# A nanobody against the putative glyoxalase superfamily protein PhnB

Target, PhnB from Pseudonocardiaceae: MIWPCLMYRDAEAARVFLTEVFGFTEKVTVRDGDRIAHAEVAWPEGGGIMYGTVGNHPDYPQQVPGTQWVCVYTKDPDAVHERAVAAKATVMTEPYDAEYGARNVAIADSEGNVWTFGTYQGA

Starting nanobody: EVQLVESGGGLVQAGGSLRLSCAASGFTYKILTMTWYRQAPGKEREWVAAINLRDITDYADSVKGRFTISRDNSKNTVYLQMNSLKPEDTAVYYCNVYVMLSAISGANYWGQGTQVTVSS

The predicted pose of the binder on its target:
């Protein structure tokens, strides 16, 4: 199992977006003042991510927020698209059927990371 | 076909200002990131500044506080406002756009470059 780590300028807005728009389940949120020191969200169909406020590790090269592209397996990419449209999120691609037999949609999160929700589970 | 048109380069005295533009056209999906690079004679190409689709910016240390990147999504154009120019900023400036080709793929496209020369 792989747990990508994402950094956000406004991790509280990201928490709301990930849970309410995409449909992640909040598992852990550890705060340090107005920053999120560490958070974990799980995808209902398996997997998840870790995230936090950018700058939590000042001795490391910093991840620039909004630069990640994440693929998420779902049986129902159209349901994610519907929530994204209702929330007025930025739709990067409308739902479509790919030649390799998957249905995909790509949505930008609150800071411009691209999330592709699709029916392809990997080779 | 994706095309990039750069403009705004030229000769300027140290301490002066220039504004570079790069207009992108011919793409189907959205542009994720627009980036400026530069290359001085005899040196490797250097990353200068980037801006994502939500206007999150990042800058090389050598230009922070002097250069400002911005984008106009209605025109698919990125700008680089260069203030307090120094002779060491002399270079050919290239724009790059990272464009989605599908929900799982993208490609980088490069402009031809525009010369910036800063005299002492």

The site spans target strands bearing Trp69, Tyr96, Asn104, Val114 and Thr116, and loops bearing Arg9, Val64 to Gly66, Thr90 to Thr93 and Glu111. All three of the nanobody's binding loops, CDR1, CDR2 and CDR3, reach it. Numbering is sequential along each chain rather than by an antibody scheme.

All structures and outcomes here are computed, and none is measured. Each mutant carries changes to the nanobody and is compared with the working design, the best one so far, which is initially the starting sequence.

## The CDR3 and CDR2 loops

What does p.Ser102Gly do in CDR3? It is predicted to be strongly deleterious. The binder's serine only grazes the target's Trp69, Thr93 and Tyr96, yet the mutant has no reliable modelled pose. Such light contacts do not explain the loss. Glycine allows more backbone freedom, so it may loosen the loop. Ser102 stays.

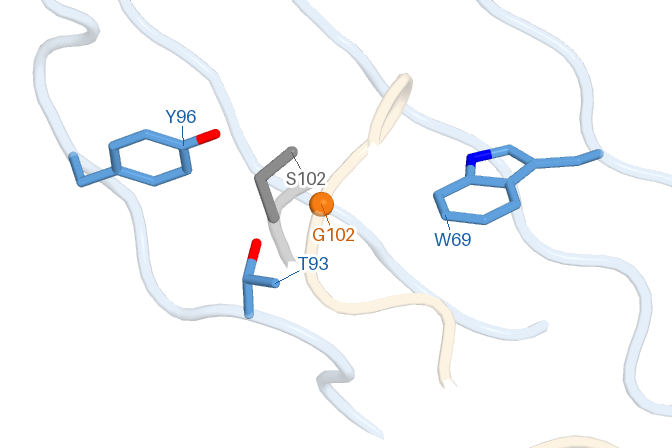
The change p.Ser102Gly is laid onto the earlier pose, with the old side chain in gray, the new in orange and the target's Trp69, Thr93 and Tyr96 in blue. Throughout, dashed lines are the polar contacts of just the one model drawn; the description keeps to bonds found in a majority of the models.

How does p.Arg54Ala fare in CDR2? The prediction is beneficial, and this mutant becomes the working design. Arginine lies against the target's Glu111 and Gly112, while alanine keeps only the Glu111 contact. An arginine beside a glutamate looks attractive, but the model shows no salt bridge between them. The long, flexible side chain may cost more to bury and hold still than it returns.

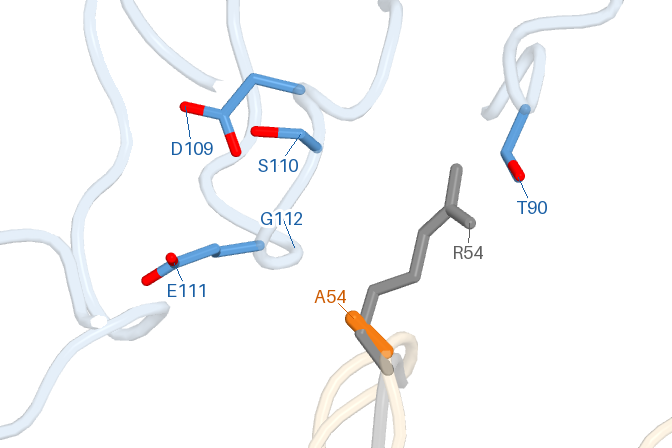
The change p.Arg54Ala is shown near the target's Ser110, Glu111 and Gly112.

## Around the target's strands

What follows from combining p.Tyr29Leu and p.Leu32Phe in CDR1 with p.Ala103His in CDR3? A large deleterious effect is predicted, and the set is dropped. In the working design, Tyr29 rests on the target's Thr93, and Leu32 on its Trp69 and Val114. The binder's Ala103 sits against the target's Tyr96 and Asn104, with backbone hydrogen bonds to Trp69, Tyr96 and Thr116. The mutant cannot be placed with confidence. Rings at 32 and 103 could crowd close-fitting spots, but no single change can be blamed.

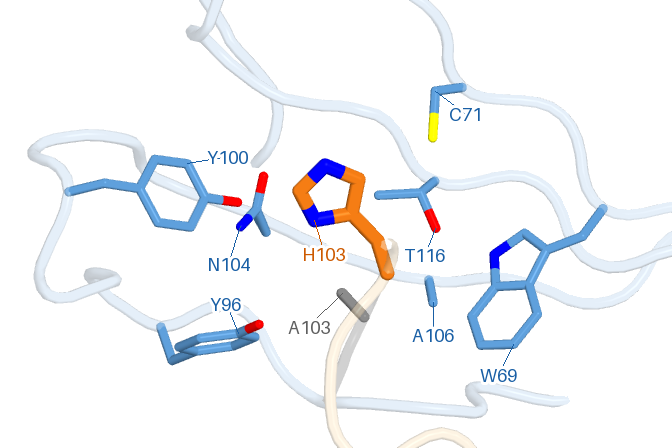
The change p.Ala103His is laid onto the earlier pose among the target's Trp69, Tyr96, Asn104 and Thr116.

Does p.Leu53Asn in CDR2 make a difference? It is predicted to be neutral, so leucine remains. Asparagine keeps leucine's contacts with the target's Met92 and Gly112, and its amide adds a hydrogen bond to the Gly112 backbone. Elsewhere, the binder's Met100 gains the target's Thr93, while its Ile56 loses Pro65. The new bond may simply offset the cost of burying a polar group.

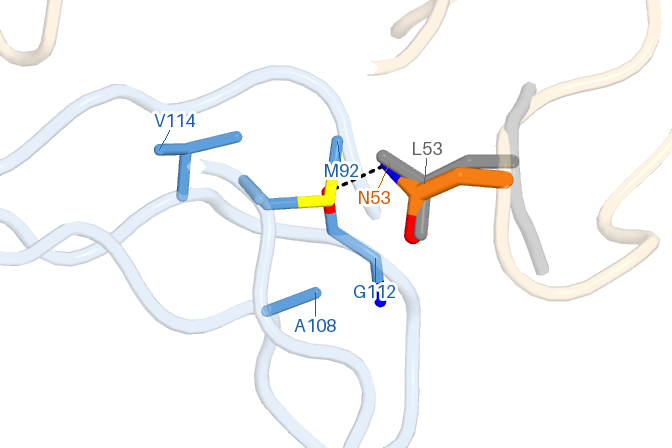
The change p.Leu53Asn is shown with the target's Met92, Ala108 and Gly112.

## The target's Trp69 and the nearby Val64 loop

What happens when p.Asp58Glu in CDR2 joins p.Ser105Gly and p.Gly106Thr in CDR3? Together they are predicted to be deleterious, and none is kept. Glu58 presses closer to the target's Val64 and Thr106 closer to its Trp69, while position 105 still only brushes that ring. The binder's Met100 also gains the target's Val114. However, Leu32 loses both Trp69 and Val114, and Ala103 loses its backbone bond to Trp69. Gains at the edge seem to come at the expense of the center, though the responsible change is unknown.

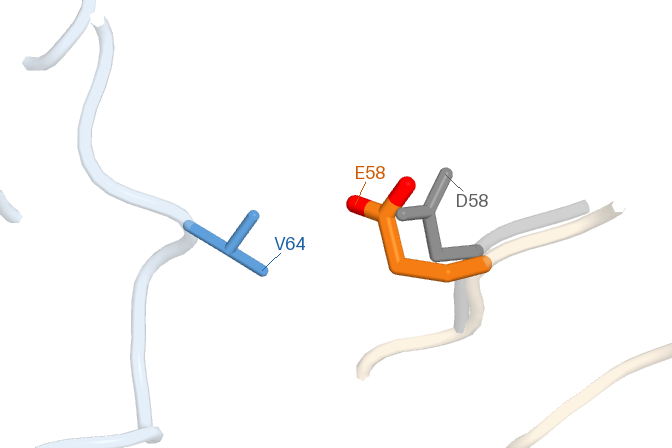
The change p.Asp58Glu is shown beside the target's Val64.

What is the effect of p.Ser105Leu in CDR3? This change comes out neutral in the prediction and is not adopted. Leucine, like serine, makes only glancing contact with the target's Trp69. The extra hydrophobic bulk apparently finds little surface to cover.

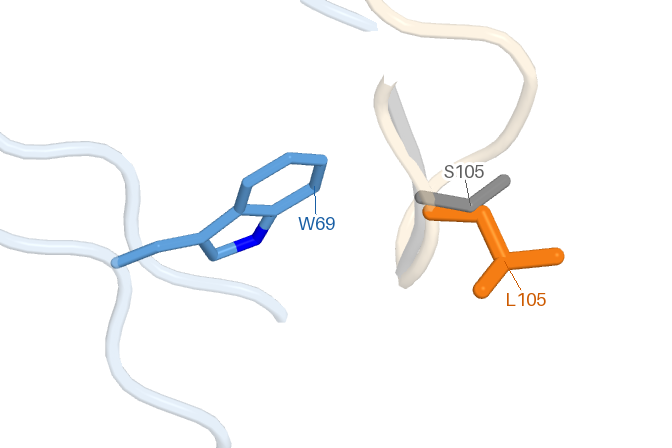
The change p.Ser105Leu is shown beside the target's Trp69.

How about p.Tyr98Phe, at the base of CDR3? A neutral effect is predicted, and tyrosine stays. With the hydroxyl removed, a marginal contact with the target's Trp69 becomes firmer. Neither the hydroxyl nor the closer packing seems to count for much.

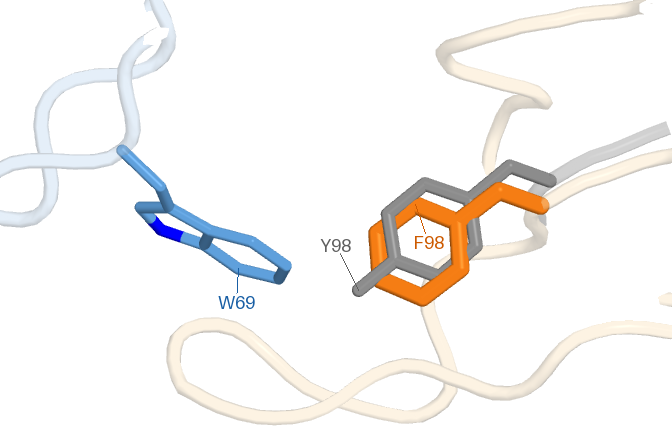
The change p.Tyr98Phe is shown beside the target's Trp69.

What does p.Leu32Val do in CDR1? It is predicted to be severely deleterious and is discarded. Leucine fits against the target's Trp69 and Val114, whereas valine, one carbon smaller, only skims Met92 and Val114. The backbone bond from the binder's Ala103 to Trp69 also disappears. Valine is probably too small to fill this hydrophobic spot.

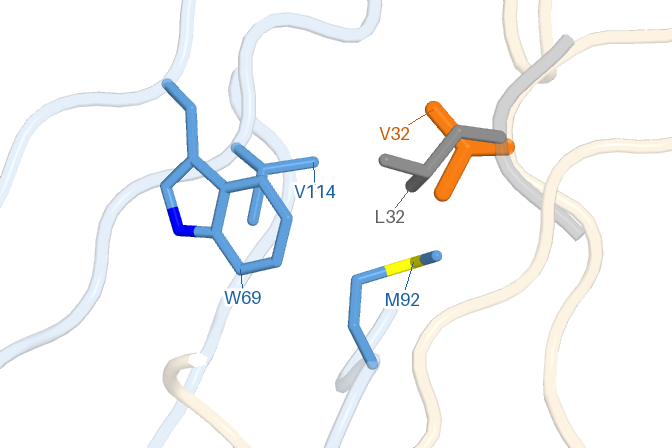
The change p.Leu32Val is shown with the target's Trp69, Met92 and Val114.

And p.Leu32Ile, at the same position? This one is predicted to be beneficial, giving a new working design. Isoleucine retains the target's Trp69 and Val114, and the binder's Met100 now reaches Val114 as well. Isoleucine branches next to the backbone as valine does, so branching alone is unlikely to explain valine's result. Keeping leucine's volume in a different shape may let this hydrophobic cluster fit more snugly.

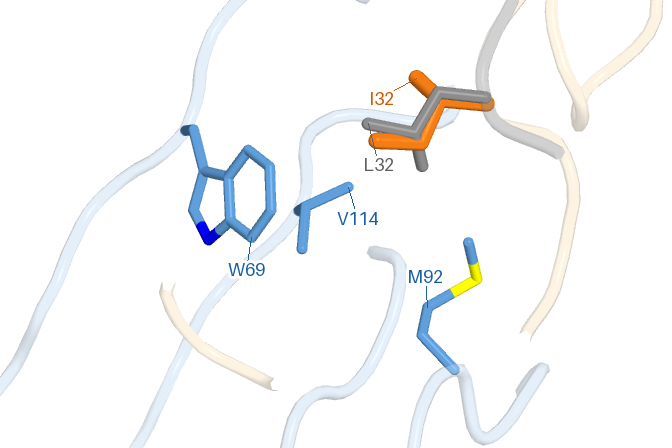
The change p.Leu32Ile is shown with the target's Trp69, Met92 and Val114.

## The CDR2 edge and the CDR3 tip

Does p.Thr57Ser in CDR2 alter anything? The predicted effect is neutral, and threonine is retained. Both residues hydrogen-bond to the target's Arg9 through their own backbone, which plausibly makes threonine's extra methyl group unimportant.

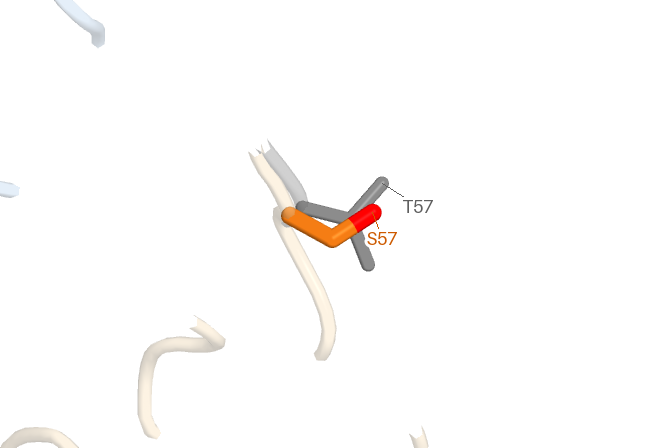
The change p.Thr57Ser is shown with no target residue close enough to be drawn.

What comes of p.Leu53Asn and p.Ile56Leu in CDR2 together with p.Ser102Asp in CDR3? The combination is predicted to be beneficial, and all three changes enter the working design. Asn53 gives up leucine's contact with the target's Ala108, keeps Met92 and Gly112, and bonds to the Gly112 backbone. Leu56 covers the target's Arg9, Pro65 and Glu111 just as isoleucine does, and Asp102 stays as peripheral as serine.

Elsewhere, the binder's Lys30 trades packing on the target's Thr90 for a hydrogen bond to the Val91 backbone, and Met100 gains Thr93. The added bonds may help, but p.Leu53Asn alone is predicted to be neutral in the earlier background, and the gain cannot be assigned to one change.

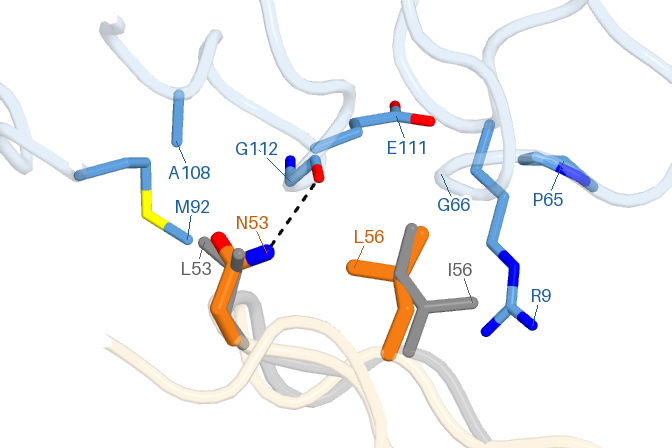
The changes p.Leu53Asn and p.Ile56Leu are shown with the target's Arg9, Pro65, Met92, Glu111 and Gly112.

How does p.Asp102Val in CDR3 compare? The model predicts a strongly deleterious effect, so aspartate stays. Both residues lie at the fringe of the target's Trp69, Thr93 and Tyr96. The binder's Tyr29 loses Thr93, but that hardly accounts for so large a drop. With serine and aspartate tolerated and glycine and valine faring badly, a short polar side chain may be needed to support the loop's shape.

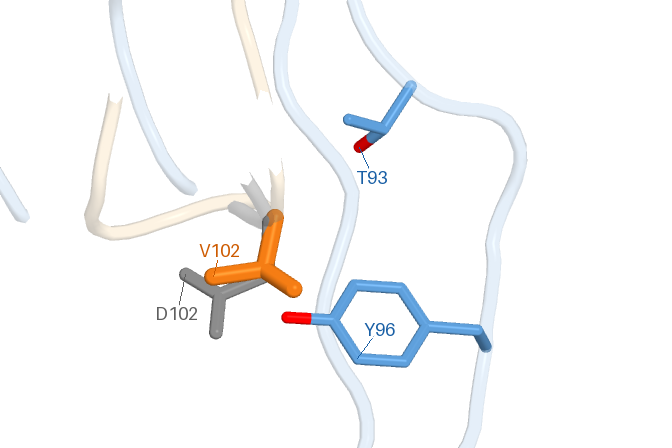
The change p.Asp102Val is shown near the target's Thr93 and Tyr96.

## The flanks at binder positions 106 and 58

What does p.Gly106Ser bring to CDR3? It is predicted to be neutral and is left out. Serine settles against the target's Trp69, which glycine scarcely reaches. The binder's Met100, Asp102 and Ala103 gain the target's Ala106, Tyr96 and Thr93, respectively, while Tyr29 and Met100 lose Thr93. The contacts appear to be redistributed without net benefit.

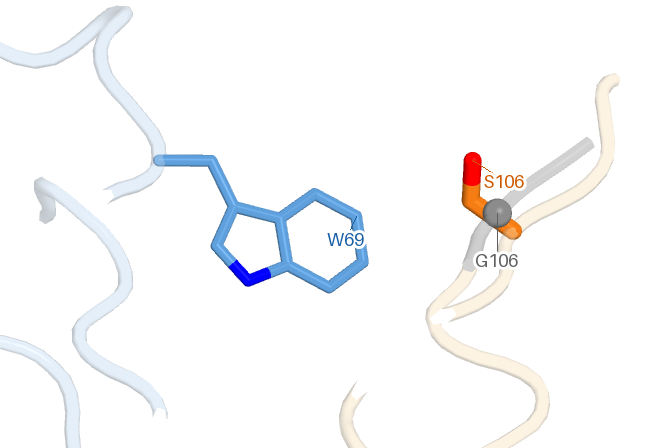
The change p.Gly106Ser is shown beside the target's Trp69.

What if p.Asp58Asn in CDR2 is combined with p.Tyr98Arg and p.Gly106Ser in CDR3? Again the prediction is neutral, and the working design stands. Where aspartate only grazes the target's Val64, Asn58 leans on it and hydrogen-bonds to Arg9 and the Pro65 backbone. Arg98 and Ser106 both close in on the target's Trp69, but Ile32 loses it. The target's Thr93 exchanges the binder's Tyr29 and Met100 for Ala103. These gains and losses may cancel.

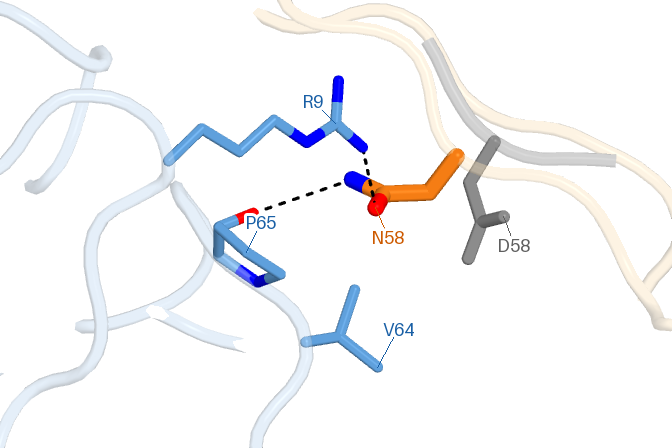
The change p.Asp58Asn, from the combined mutant, is shown with the target's Arg9, Val64 and Pro65.

What does p.Asp58Asn do on its own? It too is predicted to be neutral, and aspartate is kept. Asparagine again meets the target's Val64 and bonds to Arg9, this time without the Pro65 bond, and the same exchange occurs at Thr93. A hydrogen bond at the edge of an interface competes with water, which may be why it adds so little.

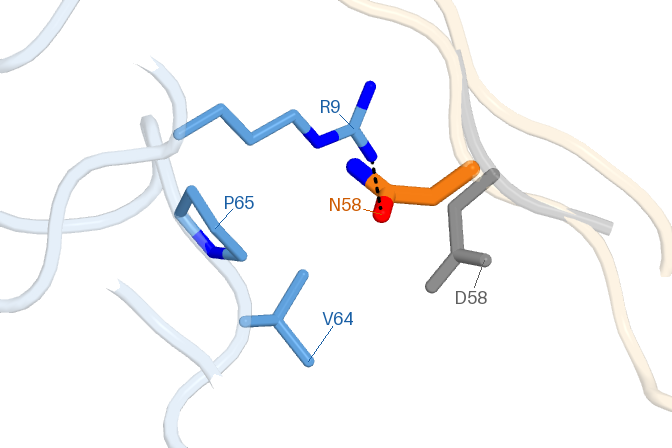
The single change p.Asp58Asn is shown with the target's Arg9, Val64 and Pro65.

## The complete interface

The best design overall carries p.Leu32Ile, p.Leu53Asn, p.Arg54Ala, p.Ile56Leu and p.Ser102Asp. It is predicted to be far better than the starting nanobody, and its interface is modelled with confidence.

Final nanobody: EVQLVESGGGLVQAGGSLRLSCAASGFTYKIITMTWYRQAPGKEREWVAAINNADLTDYADSVKGRFTISRDNSKNTVYLQMNSLKPEDTAVYYCNVYVMLDAISGANYWGQGTQVTVSS

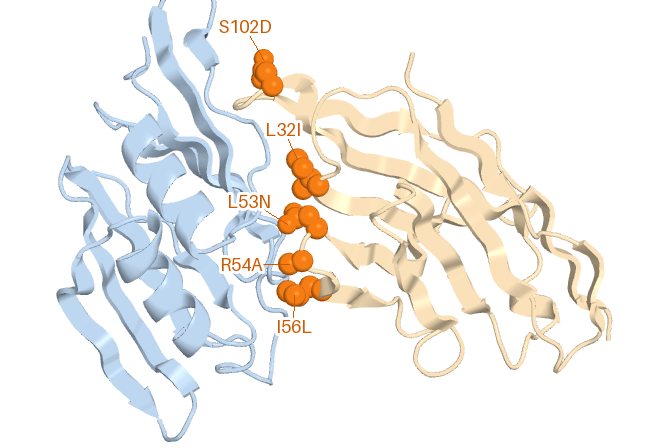
The whole final complex shows the target in pale blue, the binder in pale orange and the side chains that differ from the start as orange spheres.

The predictions favor a well-filled hydrophobic center, with the binder's Ile32 and Met100 covering the target's Trp69 and Val114, and Met100 also reaching Met92 and Thr93. At binder position 32, isoleucine does better than leucine, and valine much worse.

Backbone hydrogen bonds surround this center. The side chains of the binder's Lys30, Asn52 and Asn53 bond to the target's backbone at Val91, at Gly66 and Glu111, and at Gly112, respectively. The binder's own backbone meets the target's Arg9 at Thr57, and its Tyr96 and Thr116 at Ala103. The individual importance of these bonds remains uncertain.

On the binder, the predictions also favor small alanine over arginine at 54 and a short polar residue at 102, with leucine or isoleucine accommodated at 56. They argue against glycine or valine at 102 and, less specifically, against the combination that puts rings at 32 and 103. The changes tried singly at 57, 58, 98, 105 and 106 bring no predicted gain, even when they add contacts, and the combination of Glu58, Gly105 and Thr106, which disturbs the center, is best avoided.